Substitutions in a nanobody directed at an IDEAL domain protein

The target is an IDEAL domain-containing protein from Bacillaceae, or possibly one domain of it. The site is mostly helical, with nonpolar side chains bordered by charged ones. The binder is a 117-residue nanobody. Nothing here has been measured: every structure and every effect on binding is a computed prediction.

Target sequence: MDLIVSSENGIKVECLEYGYKKENLVSHSKTLQCGDVLTVSNKGKYVVGVGWFVLISVNKKIKDYMWTKELEEAIHSNKTMPIIDCMLDYFNVSFQLDRALESRNKQLFLSLSEKKTKLSFLYNRISGKLPVGL

Starting nanobody: QVQLQESGGGLVQAGGSLRLSCAASGSTSNIDIMGWYRQAPGKQRELVAVIGNTQSLYADSVKGRFTISRDNAKNTVYLQMDSLRPEDTAVYYCNAISLGGSFKQYWGQGTQVTVSS

Residues are numbered sequentially along each chain, without an antibody numbering scheme. At the start, the binder's Ile33, Leu47, Val50, Leu57, Ala59, Ile97 and Leu99 cover a helical face of the target running from Ile83 to Phe95. At its edges, binder Asp60 pairs with target Arg99, and the CDR3 loop reaches target Lys60, Ile126 and Ser127. Substitutions are always in the binder, and each variant is built on and compared with the reference, the best design so far.

1. Variant F103Y has lower predicted affinity for the target than the reference. Phe103 in CDR3 rests against the target's Ile126 and Ser127, and tyrosine adds only a hydroxyl to that ring. Yet the variant cannot be placed on the target with confidence, so there are no new contacts to explain the loss. The starting design remains the reference.

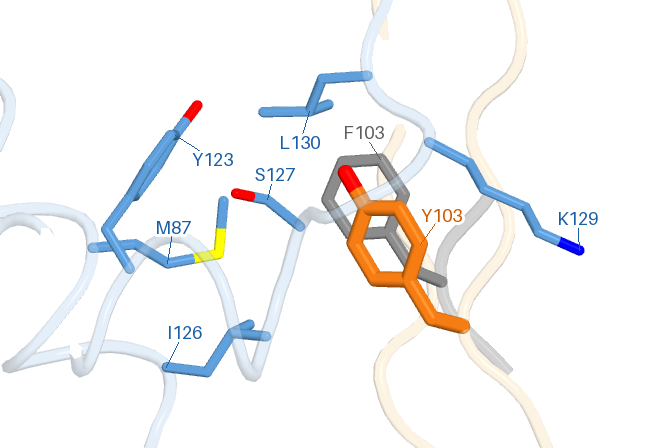
F103Y near target Ile126, Ser127 and Lys129, with the old side chain gray, the new one orange and target residues blue. Dashes in these pictures mark polar contacts in a single prediction; the description keeps to bonds found in a majority of the models.

2. Put simply, Q55I, Y58L and A59P together are predicted to make the binder stick less tightly. In CDR2, Gln55 grazes target Leu88, Tyr58 grazes Phe95, and Ala59 sits against Phe95. No reliable complex emerges. Proline restricts the backbone and might distort this segment, but no single substitution can be blamed, and none is kept.

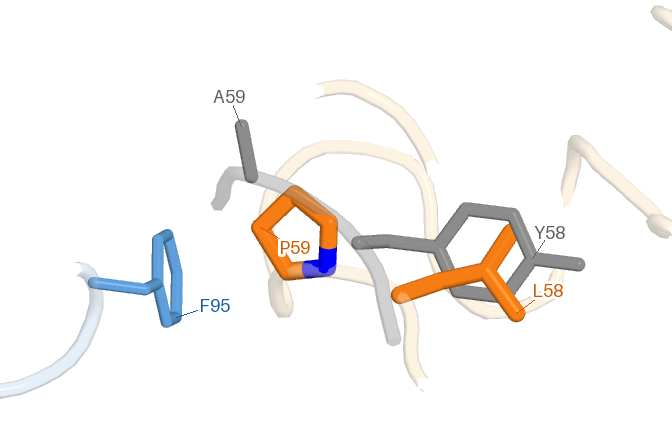
A59P and Y58L beside target Phe95.

3. The predicted effect of G101Y on binding is negative. Gly101 in CDR3 forms a backbone hydrogen bond with target Lys60, and with tyrosine the binder's position becomes uncertain. Glycine permits backbone angles that other residues resist, so the loop may need that freedom, or may lack room for a ring. Gly101 stays.

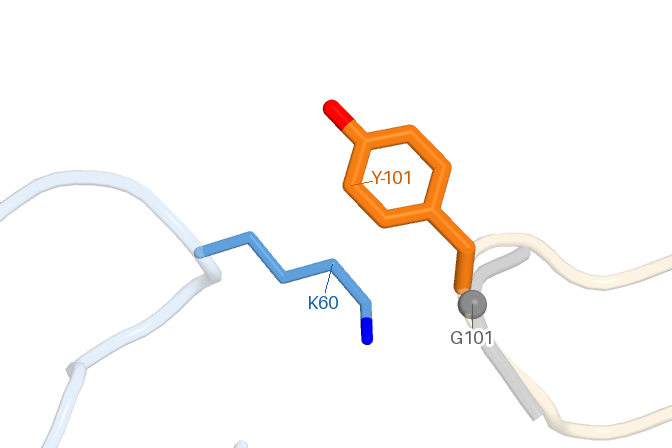
G101Y beside target Lys60.

4. The combination of Q55R, S102E and F103Y is a predicted gain for binding. Where Gln55 only brushed target Leu88, Arg55 lies against it and forms salt bridges with Asp85 and Asp89. Binder Val50 also reaches Leu88. Binder Glu102 has no steady contact, whereas serine grazed target Lys60, and Tyr103 holds Ser127 but not Ile126. Arginine's long chain and positive tip suit a leucine flanked by acids, which makes it the likeliest contributor, though it is not tested alone. All three substitutions enter the reference.

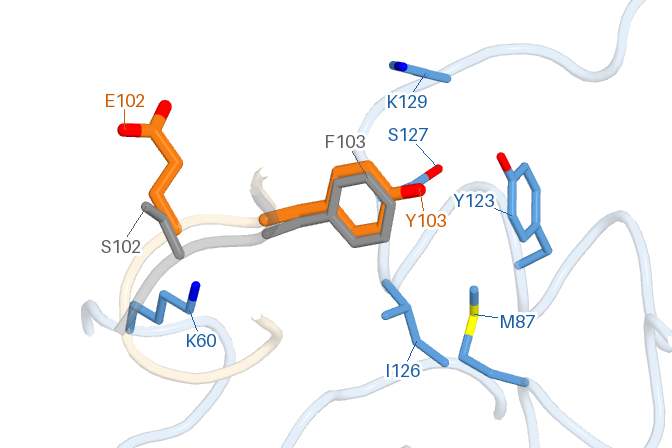
F103Y and S102E near target Lys60, Ile126, Ser127 and Lys129.

5. Carrying S56K and Q105E, the binder is predicted to bind better than the reference. Position 56 in CDR2 makes no lasting contact as serine or lysine. Gln105 in CDR3 made none either, but Glu105 forms a salt bridge with target Lys129, and binder Ile33 gains contact with Leu88. The new charge pair is a plausible cause, although an indirect role for Lys56 cannot be excluded. Both are carried forward.

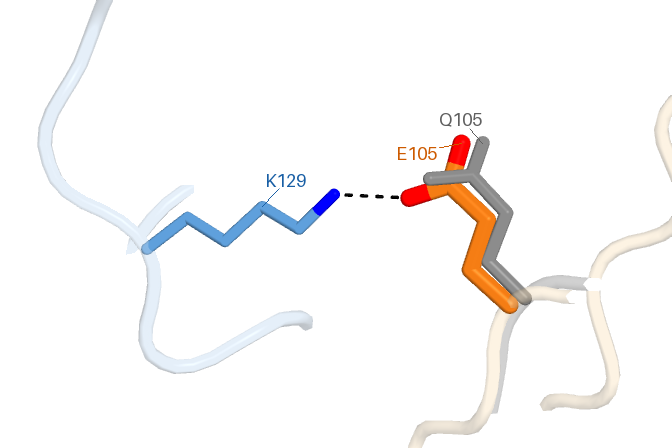
Q105E beside target Lys129.

6. Variant T54G has higher predicted affinity than the reference. Neither threonine nor glycine at this CDR2 position touches the target steadily. Next door, however, binder Asn53 now lies against target Ile84 and hydrogen-bonds to Asp85. Binder Asp32 loses its packing on Ile84, and binder Asp60 comes near the like-charged target Glu102. Glycine probably lets the loop bend so that its neighbor can engage. The reference now includes Gly54.

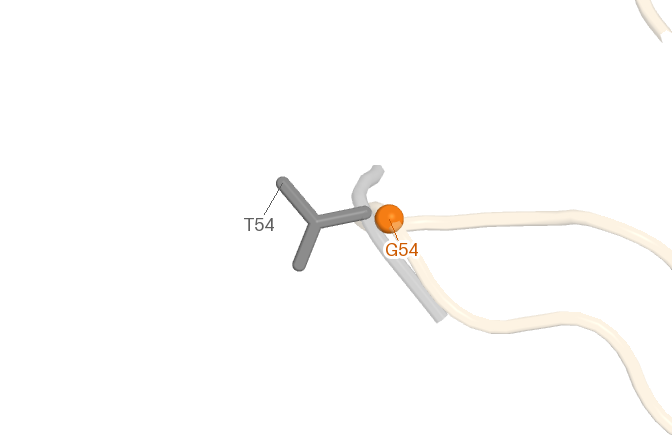
T54G, with no target residue close enough to be drawn.

7. I33V, L99F and Y103L together are expected to make the binder stick far less tightly. Ile33 in CDR1 covers target Ile84, Met87 and Leu88, while the shorter valine hardly reaches Ile84. Phe99 in CDR3 keeps Ile83 but trades leucine's contacts with Ile84 and Met87 for Asp2 and Ile126. Tyr103, by now resting on target Ile126, Ser127 and Lys129, gives way to a leucine that holds only Ser127. Binder Glu102 gains a salt bridge with target Lys60, but Glu105 loses its own with Lys129. Thinner coverage of the helix may account for the drop, and the variant is discarded.

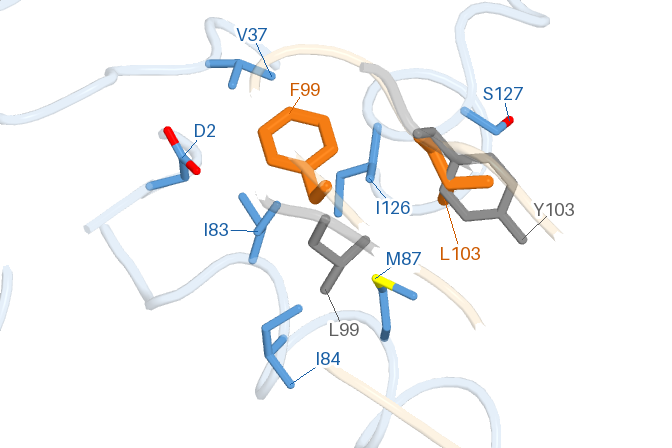
L99F and Y103L among target Asp2, Ile83, Ile84, Met87, Ile126 and Ser127.

8. The computed effect of L57W with L99F is strongly negative. Leu57 in CDR2 lies across target Leu88, Asn92 and Phe95, and Leu99 across Ile83, Ile84 and Met87. With both replaced by aromatics, the model finds no dependable arrangement. The rings may be too bulky for places that leucine already fills. Both leucines stay.

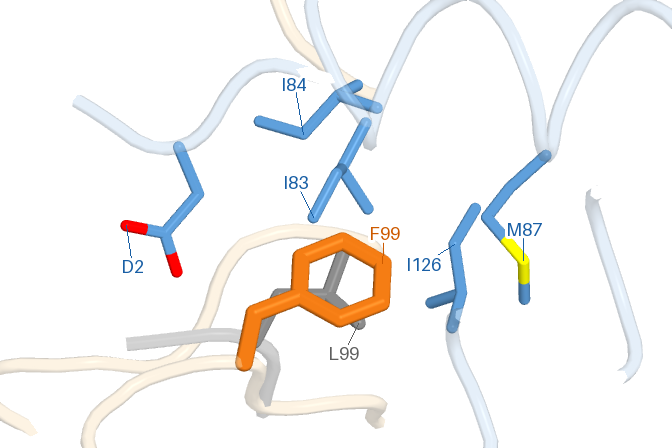
L99F near target Asp2, Ile83, Ile84, Met87 and Ile126.

9. The set N30D, L57V and Y103F is a predicted loss for binding. Position 30 in CDR1 has no steady contact before or after. Val57 keeps target Asn92 and Phe95 but exchanges Leu88 for Phe91, and Phe103 retains only Ser127. Binder Ile33 and Val50 also let go of Leu88. Uncovering that leucine seems to outweigh Asp32's return to target Ile84, and the reference stands.

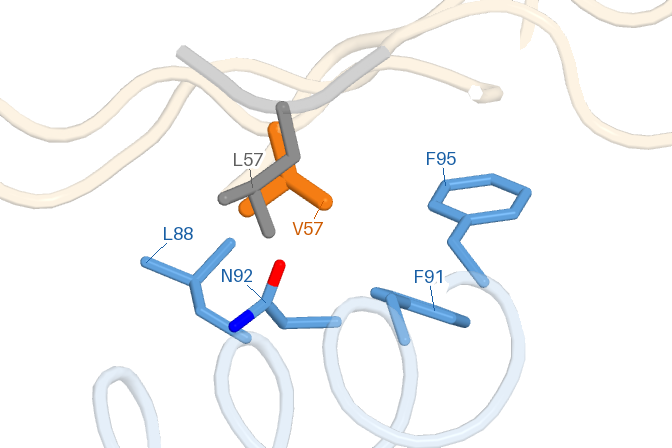
L57V beside target Leu88, Phe91, Asn92 and Phe95.

10. With D32H and I33L, the binder is impaired in predicted binding relative to the reference. His32 packs against target Ile84, which aspartate only skimmed, and Leu33 meets Ile84, Met87 and Leu88 just as isoleucine did. These contacts do not explain the decline. Neither CDR1 substitution is kept.

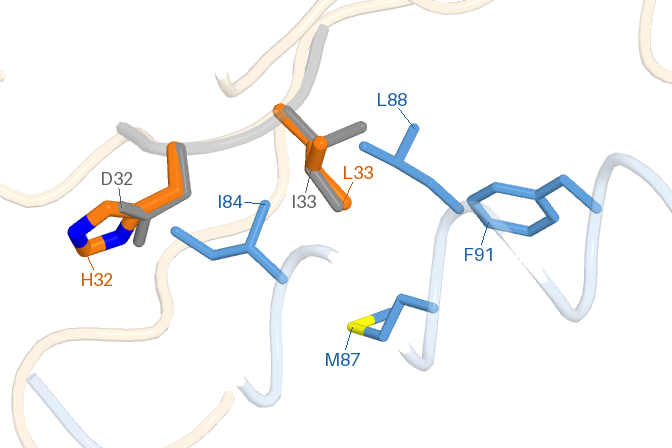
I33L and D32H near target Ile84, Met87, Leu88 and Phe91.

11. Variant L57V with Y103F has lower predicted affinity than the reference. This time Phe103 preserves tyrosine's contacts with target Ile126, Ser127 and Lys129, while Val57 again swaps Leu88 for Phe91. Binder Val50 loses Leu88 and Ile97 loses Phe91, although Asp32 gains Ile84. The decline thus recurs without N30D, and the shorter side chain at 57 is the main suspect. The reference is unchanged.

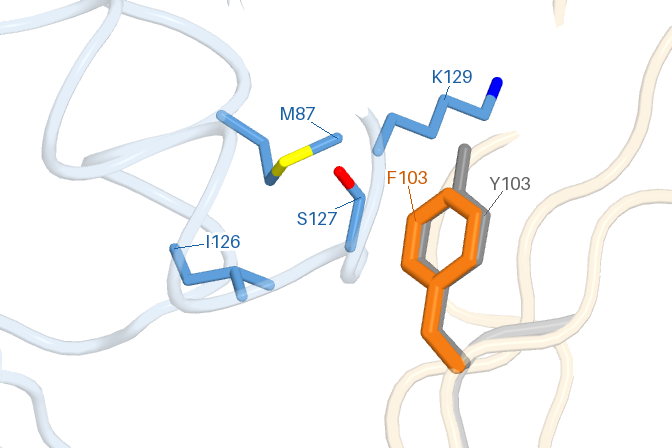
Y103F near target Met87, Ile126, Ser127 and Lys129.

12. E102Y and Y103P are predicted to loosen the binder's grip. Binder Glu102 just brushes target Lys60, whereas Tyr102 lies against Lys129. Pro103 gives up Ile126, Ser127 and Lys129 for Leu130, the Glu105 salt bridge disappears, and binder Ile97 shifts from Phe91 to Met87. CDR3 appears to rearrange at the cost of useful contacts, so the pair is dropped.

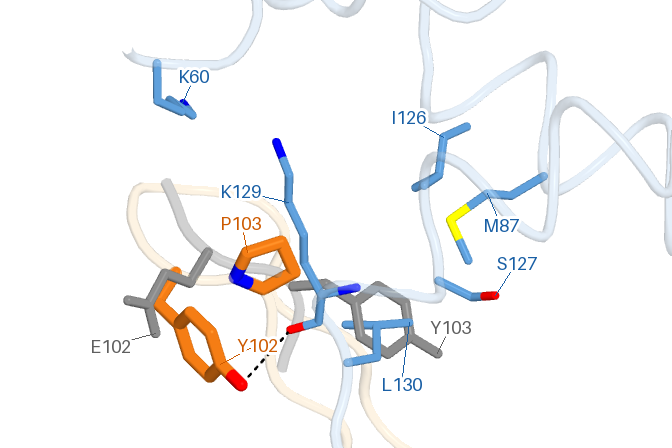
Y103P and E102Y near target Lys60, Ile126, Ser127, Lys129 and Leu130.

13. The modelled effect of N53Y, L57S and Y103S is strongly negative, and no trustworthy pose is found. The variant removes the asparagine that bonds to target Asp85, and puts small polar serines where Leu57 and Tyr103 packed against the target. Any of these changes could be costly, and none is retained.

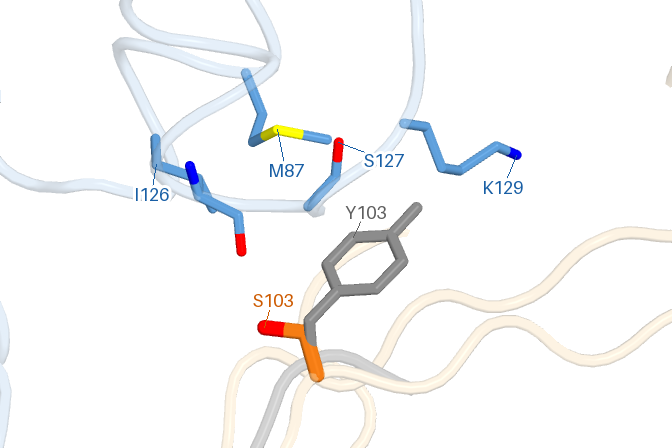
Y103S near target Met87, Ile126, Ser127 and Lys129, with the variant laid onto the reference pose.

14. Y103F alone is predicted to be about binding-neutral. Phenylalanine meets target Ile126, Ser127 and Lys129 as tyrosine does, so the hydroxyl seems dispensable here. This points to L57V as the liability in variants 9 and 11. It also shows that the penalty for tyrosine in variant 1 does not carry over to this background. Tyr103 remains in the reference.

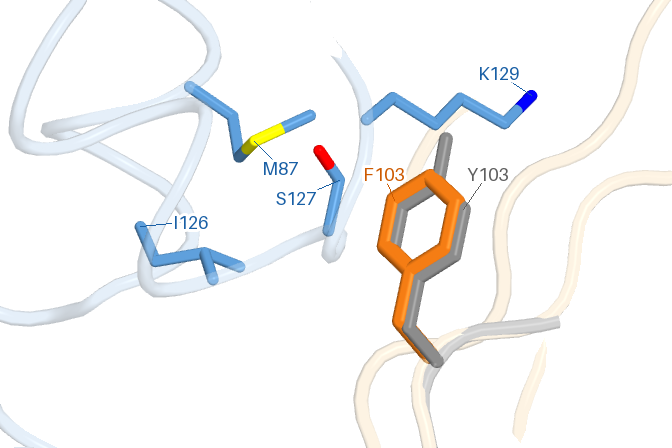
Y103F beside target Met87, Ile126, Ser127 and Lys129.

15. Carrying I33F, the binder is greatly impaired in predicted binding. Phe33 keeps target Ile84, Met87 and Leu88 and adds Phe91, and binder Tyr103 gains a hydrogen bond to target Tyr123. However, binder Asn53 and Arg55 both lose Asp85, and Val50 loses Leu88. The larger ring probably pushes CDR2 off the helix, so extra contact at one position costs more elsewhere. Ile33 stays.

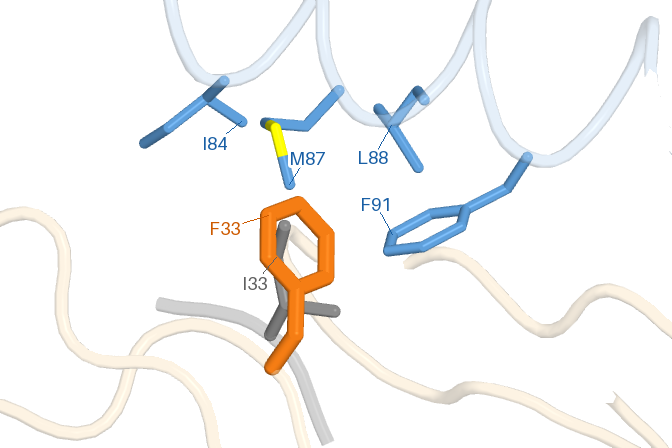
I33F among target Ile84, Met87, Leu88 and Phe91.

16. Variant R55Y with L99A and Y103L has much lower predicted affinity than the reference. Tyrosine cannot replace Arg55's salt bridges with target Asp85 and Asp89, alanine lacks Leu99's reach over Ile83, Ile84 and Met87, and position 103 loses its ring. The variant has no well-defined placement, their separate effects are unknown, and it is set aside.

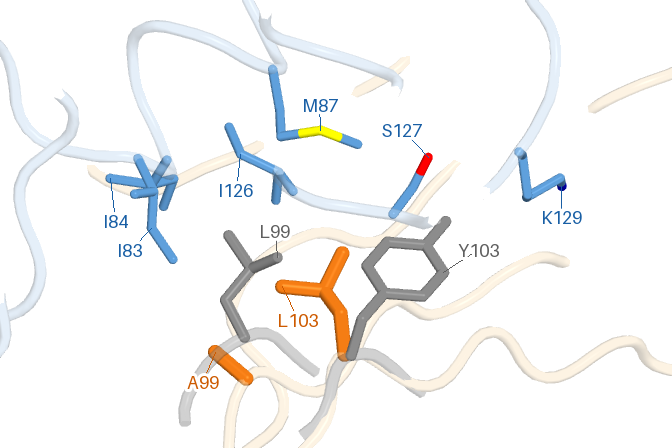
Y103L and L99A near target Ile83, Ile84, Met87, Ile126, Ser127 and Lys129, with the variant laid onto the reference pose.

17. Put simply, N53F is predicted to make the binder stick far less tightly. Asn53 rests on target Ile84 while hydrogen-bonding to Asp85, and with phenylalanine no convincing complex forms. The ring cannot supply that bond and may crowd the acid. Crowding would also fit the tyrosine in variant 13. Asn53 is retained.

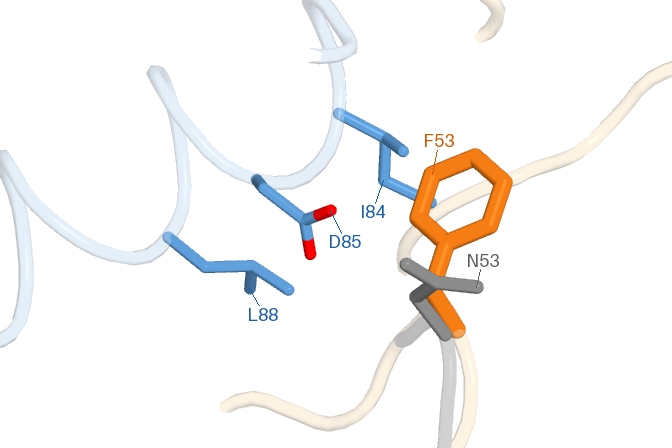
N53F near target Ile84, Asp85 and Leu88, with the variant laid onto the reference pose.

18. The predicted effect of L57I, L99Y and Y103R is strongly negative. Ile57 keeps leucine's partners, but Tyr99, like Phe99 earlier, leaves target Ile84 and Met87 for Asp2 and Ile126. Arg103 packs only on Ser127 and brings a positive charge close to Lys129. Binder Glu105 loses its salt bridge and Val50 loses Leu88, while Arg55 gains a hydrogen bond to the backbone of Asp85. Displaced packing and charge repulsion may both contribute, and the reference holds.

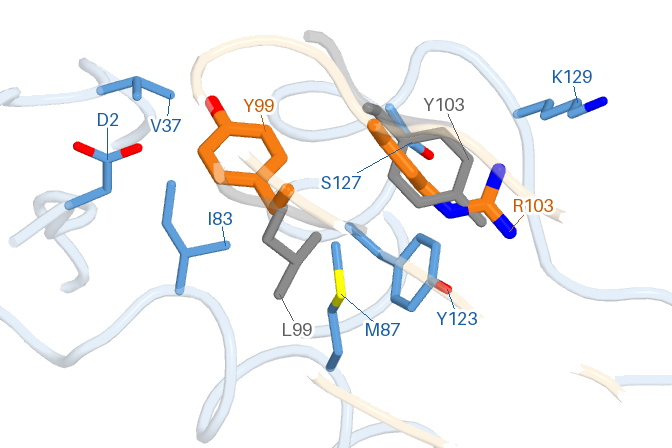
L99Y and Y103R near target Asp2, Ile83, Met87, Ser127 and Lys129.

The best design overall is variant 6, which carries T54G, Q55R, S56K, S102E, F103Y and Q105E. Its interface is modelled with confidence, and its predicted binding is far better than that of the starting nanobody.

Final nanobody: QVQLQESGGGLVQAGGSLRLSCAASGSTSNIDIMGWYRQAPGKQRELVAVIGNGRKLYADSVKGRFTISRDNAKNTVYLQMDSLRPEDTAVYYCNAISLGGEYKEYWGQGTQVTVSS

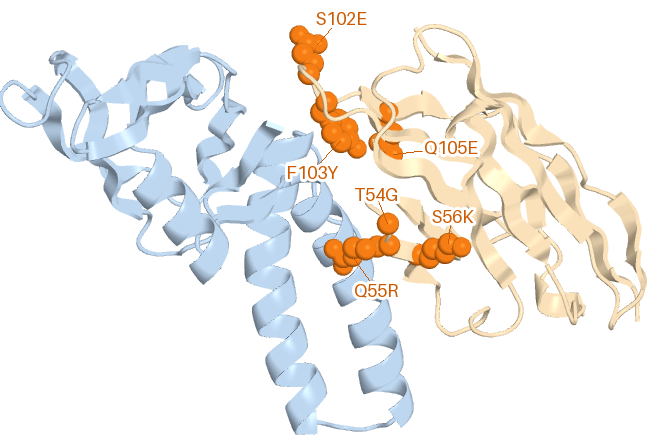
The whole final complex, with the target pale blue, the binder pale orange and side chains that differ from the start as orange spheres.

On this target, the predictions favor medium-sized aliphatic side chains over the helical face formed by Ile83, Ile84, Met87, Leu88, Phe91 and Phe95. The binder's Ile33, Leu57 and Leu99 fill that role, supported by Leu47, Val50, Ala59 and Ile97. An aromatic ring at binder position 103, tyrosine or phenylalanine, suits the target's Ile126, Ser127 and Lys129.

Around this core, the predictions favor complementary polar groups: binder Asn53 at target Asp85, Arg55 at Asp85 and Asp89, Glu105 at Lys129, and the original Asp60 at Arg99. Glycine is preferred at binder positions 54 and 101, probably for backbone freedom. Like charges persist between binder Asp60 and target Glu102, and between binder Lys63 and target Arg99, at an unknown cost.

The clearest things to avoid are aromatic rings at binder positions 33, 53 and 101, each predicted to weaken binding when introduced alone. Shortening Leu57 also looks unfavorable. Replacing Leu99, removing the ring at 103 or placing a positive charge beside target Lys129 accompanies predicted losses too, though only in combination with other substitutions.